Scientist: A glutamate sits beside a stretch of hydrophobic side chains on one helix of our target, a transcriptional regulator from Pedobacter. We have a nanobody design against that surface.

The target: MTNHIGQNIRSLRKKQNWSQEKVAKGLEISIPAYSKIETGITDINIDRLHQIAAFFNVSVVDILIDEQAGSKSQEQGMITELKAKLAKREEEYIQLQAKIIDLYEKLKKI

The starting nanobody: QVQLVESGGGLVQAGGSLRLSCTASGRTFSIHLMAWFRQAPGKEREFLATVRWYSGVTYYMDSVKGRFTISRDKGKNTVYLQMDSLKPEDTAVYYCTANTPGPFILDYWGQGTQVTVSS

Predicted structure:
Amino acid sequence: MTNHIGQNIRSLRKKQNWSQEKVAKGLEISIPAYSKIETGITDINIDRLHQIAAFFNVSVVDILIDEQAGSKSQEQGMITELKAKLAKREEEYIQLQAKIIDLYEKLKKI
Amino acid sequence: QVQLVESGGGLVQAGGSLRLSCTASGRTFSIHLMAWFRQAPGKEREFLATVRWYSGVTYYMDSVKGRFTISRDKGKNTVYLQMDSLKPEDTAVYYCTANTPGPFILDYWGQGTQVTVSS
């Protein structure tokens, strides 16, 4: 269940008839690191998700959702909820990054 | 591995506007975040604003909120700083920075572009 992300990524790669090596090179990570992403051994942070989506030219939501399931209205509800969760996570992350940036620059004086 | 080049600086009268651009080249796929700083003569570098590269979510320091707008164009590998209602106190060298995965928060810095606001 939590491994759907890795399986969806694998499906995207196989749909393009690409090797794991090609994708790993494009993401600028090692082949073993990429393989662990597809098998779900390695958790994927939000930055990595965005990079993978950009590489495959899909949305992050496309990676998160099993598109074979549900009616059109259920699918739209899931997309809306996931978009809201992603937006909230992005806002939280930039708040933390900005605080770290500001503090780090101030502390360089010490 | 990433090179940043700022442009759009110059001389402008108080109350005027300028738009700065910063274009990234090299391993730009790794960029997660870009930011703007400035440094006035005799002062320390000041963090102004940042944008999350892929999502476009932005953050502003209170000193520039409402007057400055950061944005980005992924297709052009470019981040912008729109500066409105400029004051002589905004006179500084403006720097573009980028974060990639690694041990440092801000790994890459541009050369800077001079903005001079005359009264």

Numbering is sequential along each chain, with no antibody scheme. How do they meet?

Colleague: The nanobody's CDR1 lies near target E28, D47 and Q51. CDR2 reaches that glutamate, E90, and nearby I94, while CDR3 and the framework cover the helix around target I101. All structures and binding effects here are model predictions, not experimental findings.

Scientist: Take the starting design as the reference. What does R52T in CDR2 do?

Colleague: It is predicted to bind far worse. The arginine forms salt bridges with target D47 and E90, hydrogen-bonds to Q97 and lies against Y93 and I94. Threonine is short and neutral, so it probably cannot span those acids, and the variant has no reliable placement.

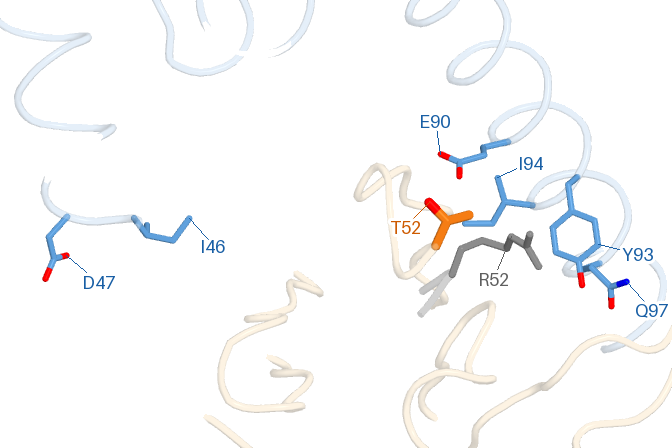
R52T near target D47, E90 and Q97, with the old side chain gray, the new one orange and target residues blue. Dashes in these pictures mark polar contacts in a single prediction; only those that persist from model to model count as bonds in the text.

Scientist: And I105R, in CDR3?

Colleague: Predicted binding is about the same, so the reference stays. Isoleucine rests against target I100 and I101, whereas arginine only grazes Y104. The nanobody's S30 loses its hydrogen bond to target E28, but its F104 picks up target I100, which may compensate.

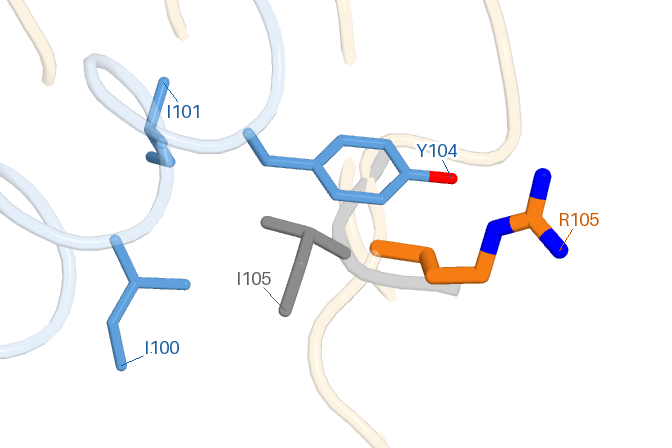
I105R beside target I100, I101 and Y104.

Scientist: What about R52T/T58M, both in CDR2?

Colleague: That pair is predicted to bind far worse, with no dependable pose. The original T58 only brushes target I94. Since R52T fares similarly alone, the missing arginine is explanation enough, and we learn little about methionine.

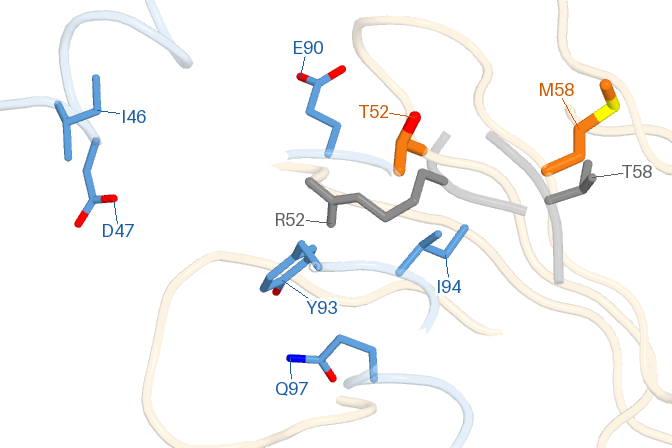
R52T/T58M with target D47, E90, Y93 and I94.

Scientist: Staying in that loop, Y59K?

Colleague: The model predicts far worse binding and cannot settle the complex. The tyrosine ring covers target I94, Q95 and A98. A flexible, charged lysine is presumably a poor cover for that largely nonpolar patch.

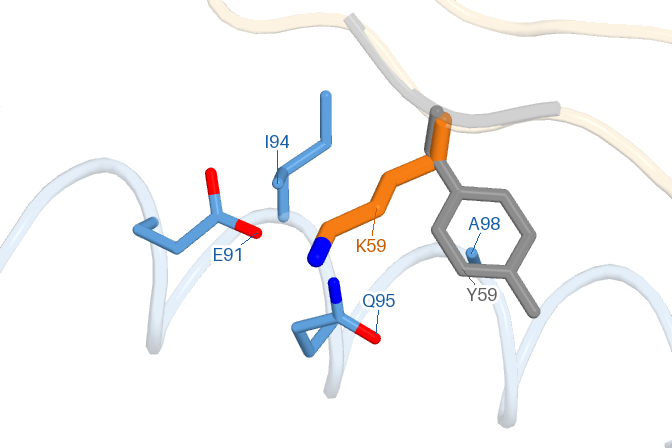
Y59K laid onto the earlier pose, near target I94, Q95 and A98.

Scientist: How does L33F/T50A/T58W, across CDR1 and CDR2, fare?

Colleague: It is predicted to bind far worse, and its position is uncertain. In the reference, L33 meets target Q97 and I101, T50 touches I94, and T58 skims it. The aromatics may crowd the helix, or alanine may leave a gap, but their effects cannot be separated.

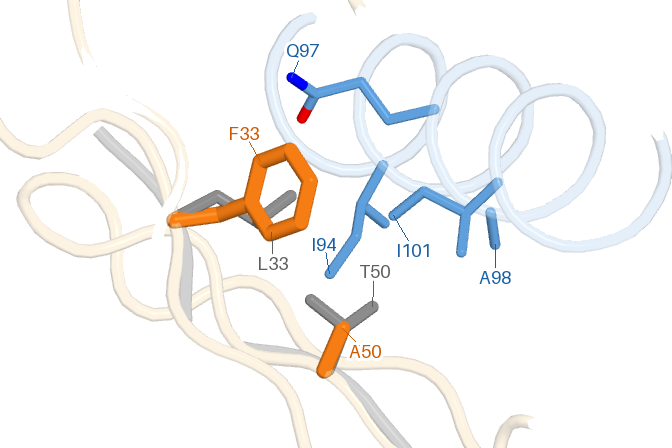
L33F and T50A laid onto the earlier pose, by target I94, Q97, A98 and I101.

Scientist: What happens with R52H?

Colleague: Far worse binding is predicted, without a trustworthy pose. Histidine can form hydrogen bonds, but it is shorter than arginine and mostly uncharged. As with threonine, I infer that it cannot link target D47 and E90.

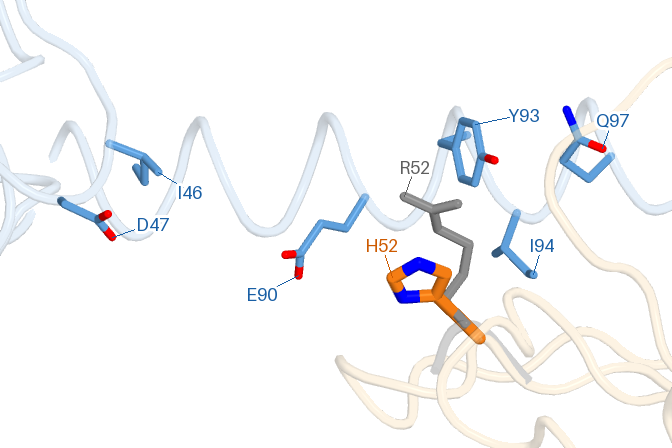
R52H among target D47, E90, Y93 and Q97.

Scientist: And S30G/L33T, in CDR1?

Colleague: This variant is predicted to bind worse, and its placement is unclear. It removes the hydroxyl that bonds to target E28 and shrinks the side chain against Q97 and I101. Either could matter, as could glycine's flexibility.

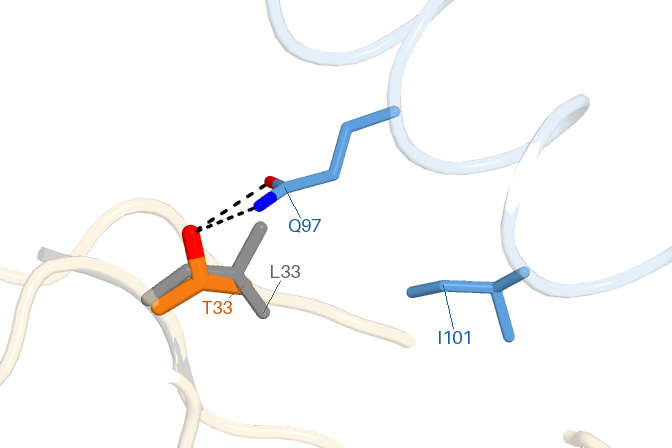
L33T facing target Q97 and I101.

Scientist: What does S30P do alone?

Colleague: It is predicted to bind worse, with no firm pose. Proline cannot donate serine's hydrogen bond to target E28. That bond also vanishes with I105R at no apparent overall cost, though, so proline's constraint on the backbone may contribute.

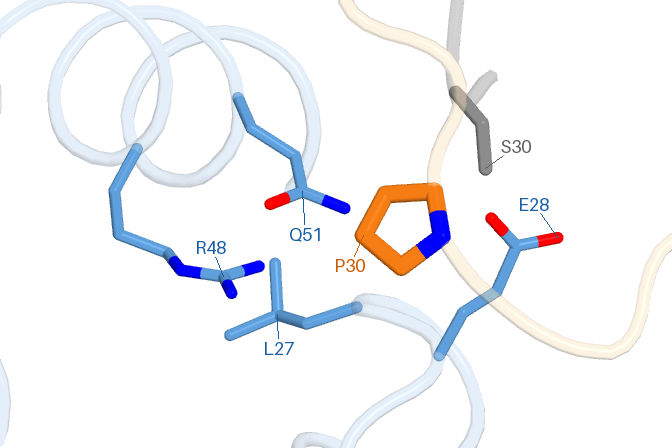
S30P near target L27, E28, R48 and Q51.

Scientist: How about R52P/L106Y, in CDR2 and CDR3?

Colleague: The pair is predicted to bind far worse, leaving the complex unresolved. Proline removes the bridges to target D47 and E90, likely enough in itself. Tyrosine replaces a leucine touching target I101, and its own effect is hidden.

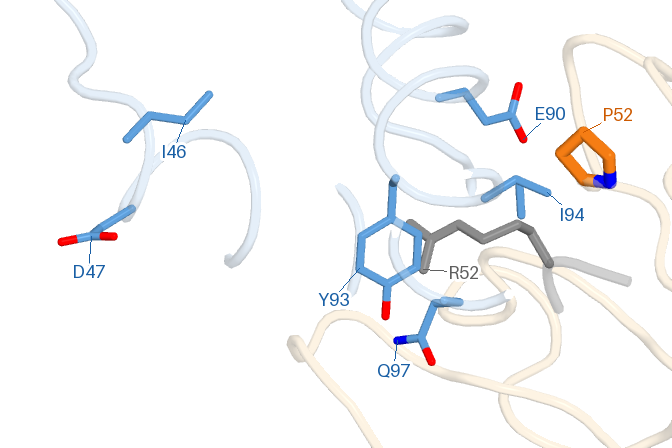
R52P beside target D47, E90, Y93 and I94.

Scientist: And V57T/P101I, in those same loops?

Colleague: This one is predicted to bind better and becomes the reference. Valine touches target E90 and I94; threonine touches E90 and E91, where a hydroxyl plausibly suits the acidic surroundings. The nanobody's residue 101 has no steady contact before or after, yet CDR3 changes its grip: P103 makes a backbone hydrogen bond to target Q97, and F104 meets Q97 and I100. Meanwhile nanobody F37 loses target I101, I105 loses target I100, and R45 no longer sits near the like-charged target K108. Neither replacement can take sole credit.

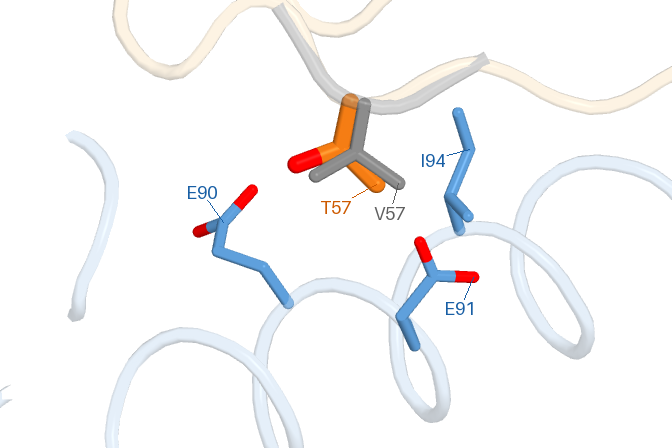
V57T next to target E90, E91 and I94.

Scientist: From there, what about T57D/P103A?

Colleague: Predicted binding is far worse, and no convincing pose emerges. Aspartate would put a negative charge beside target E90 and E91, so repulsion is plausible. Alanine may also loosen the CDR3 backbone that bonds to Q97.

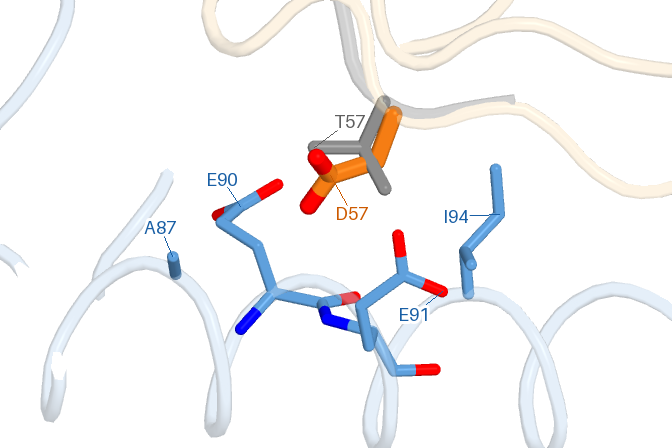
T57D laid onto the earlier pose, near target E90, E91 and I94.

Scientist: What of Y54H/Y59K/F104M?

Colleague: They are predicted to bind far worse together, with the pose in doubt. The nanobody's Y54 lies against target H50, Q51 and A54, and its F104 against target Q97, I100 and Y104. Both change, but Y59K already hurts alone in the starting design and could account for this.

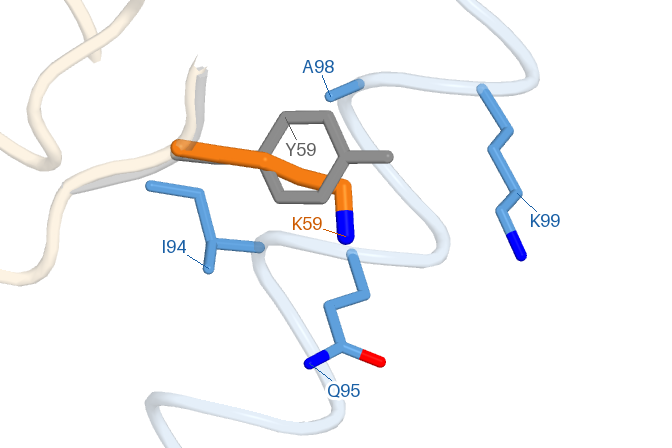
Y59K laid onto the earlier pose, beside target I94, Q95, A98 and K99.

Scientist: And Y54L/L106H?

Colleague: That is predicted to bind far worse, and the nanobody finds no definite position. Leucine lacks tyrosine's flat face for target H50 and Q51, while histidine brings polarity where L106 meets target I101 and E105. Either might be responsible.

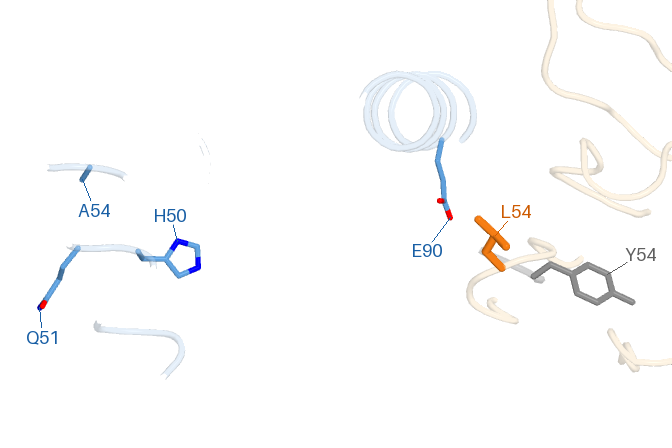
Y54L near target H50, Q51 and A54.

Scientist: How does R52P/Y54K/F104L turn out?

Colleague: The prediction is far worse binding, with no credible placement. The arginine between target D47 and E90 goes, along with the rings facing H50 and I100. This fits the other replacements of R52, though it isolates nothing.

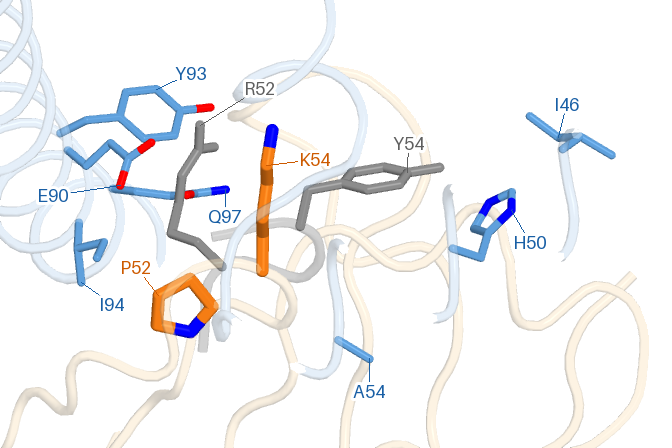
R52P and Y54K with target H50, A54, E90 and Y93.

Scientist: What about R27Y/F29L/I105P, in CDR1 and CDR3?

Colleague: It is predicted to bind better, making it the new reference. Arginine's salt bridge to target E28 gives way to a tyrosine that leans against E28 and hydrogen-bonds to Q51 and the backbone of G26. Where phenylalanine touches target L27 and Q51, with a backbone bond to Q51, leucine nestles against Q51, A54 and F55. Proline keeps isoleucine's contact with target Y104.

Elsewhere, nanobody H32 gains a hydrogen bond to target D47 and T57 reaches I94, while F47 leaves D102, and P103 and F104 let go of Q97. A closer CDR1 fit may outweigh those losses, but the replacements are not tested separately.

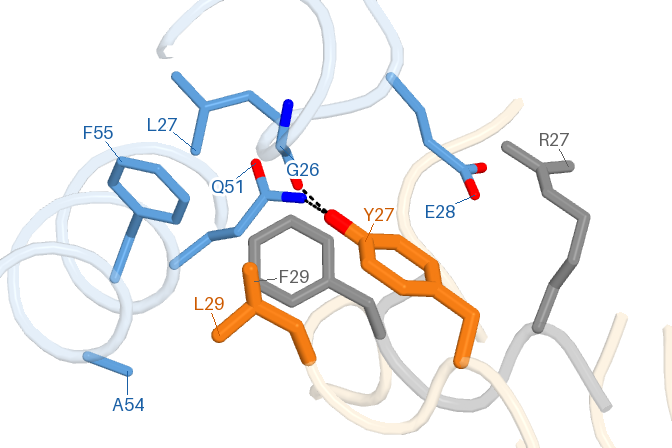
F29L and R27Y near target G26, E28, Q51, A54 and F55.

Scientist: And N99A, in CDR3?

Colleague: Better binding is predicted, and the reference now includes it. Asparagine scarcely reaches target Q97, and alanine has no steady contact, so the contacts do not explain the gain.

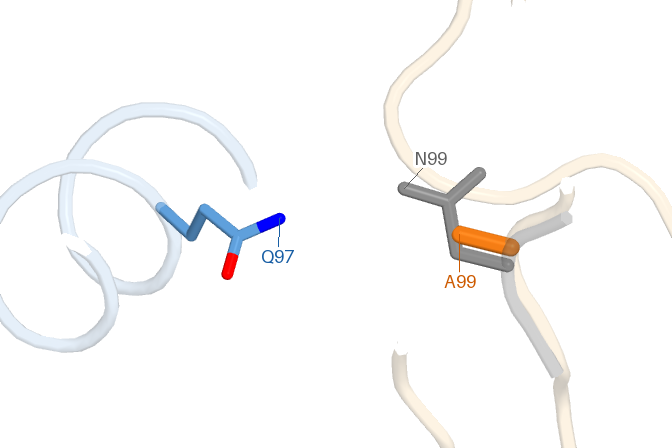
N99A near target Q97.

Scientist: What does Y27H/H32Y do in CDR1?

Colleague: It is predicted to bind far worse. Histidine 27 touches and hydrogen-bonds to target E28, but lacks tyrosine's bonds to G26 and Q51. Tyrosine 32 still touches target D47, without histidine's hydrogen bond. Nanobody S30 regains its bond to E28, which apparently does not offset those losses.

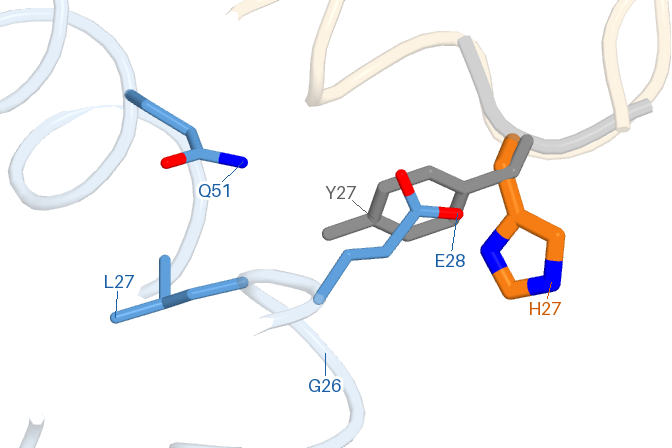
Y27H beside target G26, E28 and Q51.

Scientist: And L29M/T57Y?

Colleague: This variant is predicted to bind far worse and has no secure pose. Leucine fits against target Q51, A54 and F55, and threonine against E90, E91 and I94. A floppier methionine or a much bulkier tyrosine could disturb either fit.

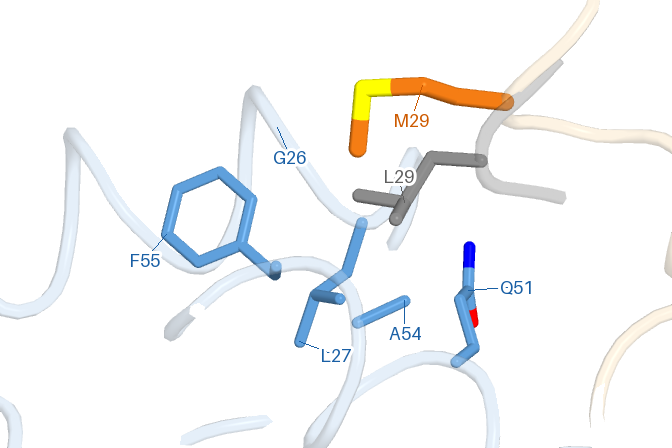
L29M by target Q51, A54 and F55.

Scientist: How about S30N/T100K, in CDR1 and CDR3?

Colleague: It is predicted to bind better and takes over as the reference. Serine by now only grazes target Q51, asparagine grazes E28 and Q51, and nanobody position 100 has no steady contact either way. Nanobody L33 and P105 gain contact with target I101, while H32 loses its hydrogen bond to D47 and E44 its salt bridge to K109. Any benefit seems indirect.

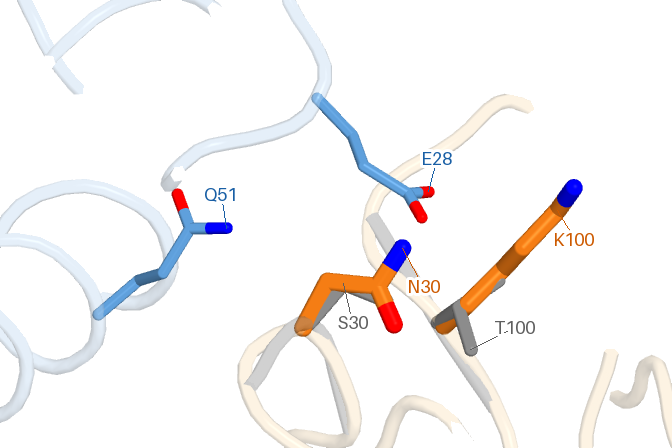
S30N/T100K, with target E28 and Q51.

Scientist: Which design is best overall?

Colleague: That one, carrying R27Y/F29L/S30N/V57T/N99A/T100K/P101I/I105P. It is predicted to bind far better than the start, with a confidently modelled interface in which its I101 touches target D47, R48 and Q51.

Its sequence: QVQLVESGGGLVQAGGSLRLSCTASGYTLNIHLMAWFRQAPGKEREFLATVRWYSGTTYYMDSVKGRFTISRDKGKNTVYLQMDSLKPEDTAVYYCTAAKIGPFPLDYWGQGTQVTVSS

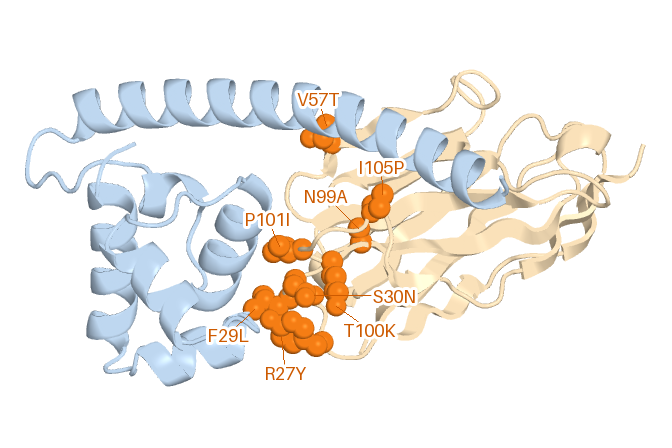
The final complex, with the target pale blue, the nanobody pale orange and side chains that differ from the start as orange spheres.

Scientist: So what does this target want from a binder?

Colleague: The predictions most clearly favor arginine at nanobody position 52, long and positive enough to join target D47 and E90, and tyrosine at 59 over target I94 and A98. From grouped replacements, they more tentatively favor tyrosine at 54 against target H50, tyrosine at 27 bonding to G26 and Q51, leucine at 29 beside F55, and a small, neutral threonine at 57. Nanobody L33, F37, F47, P105 and L106 supply nonpolar cover for target I101. In CDR3, alanine is preferred to asparagine at 99, although it makes no steady contact.

The predictions argue against shorter, neutral side chains at nanobody position 52, lysine at 59 and proline at 30. Acidic or bulky residues at 57 also look risky, though they appear only alongside other replacements.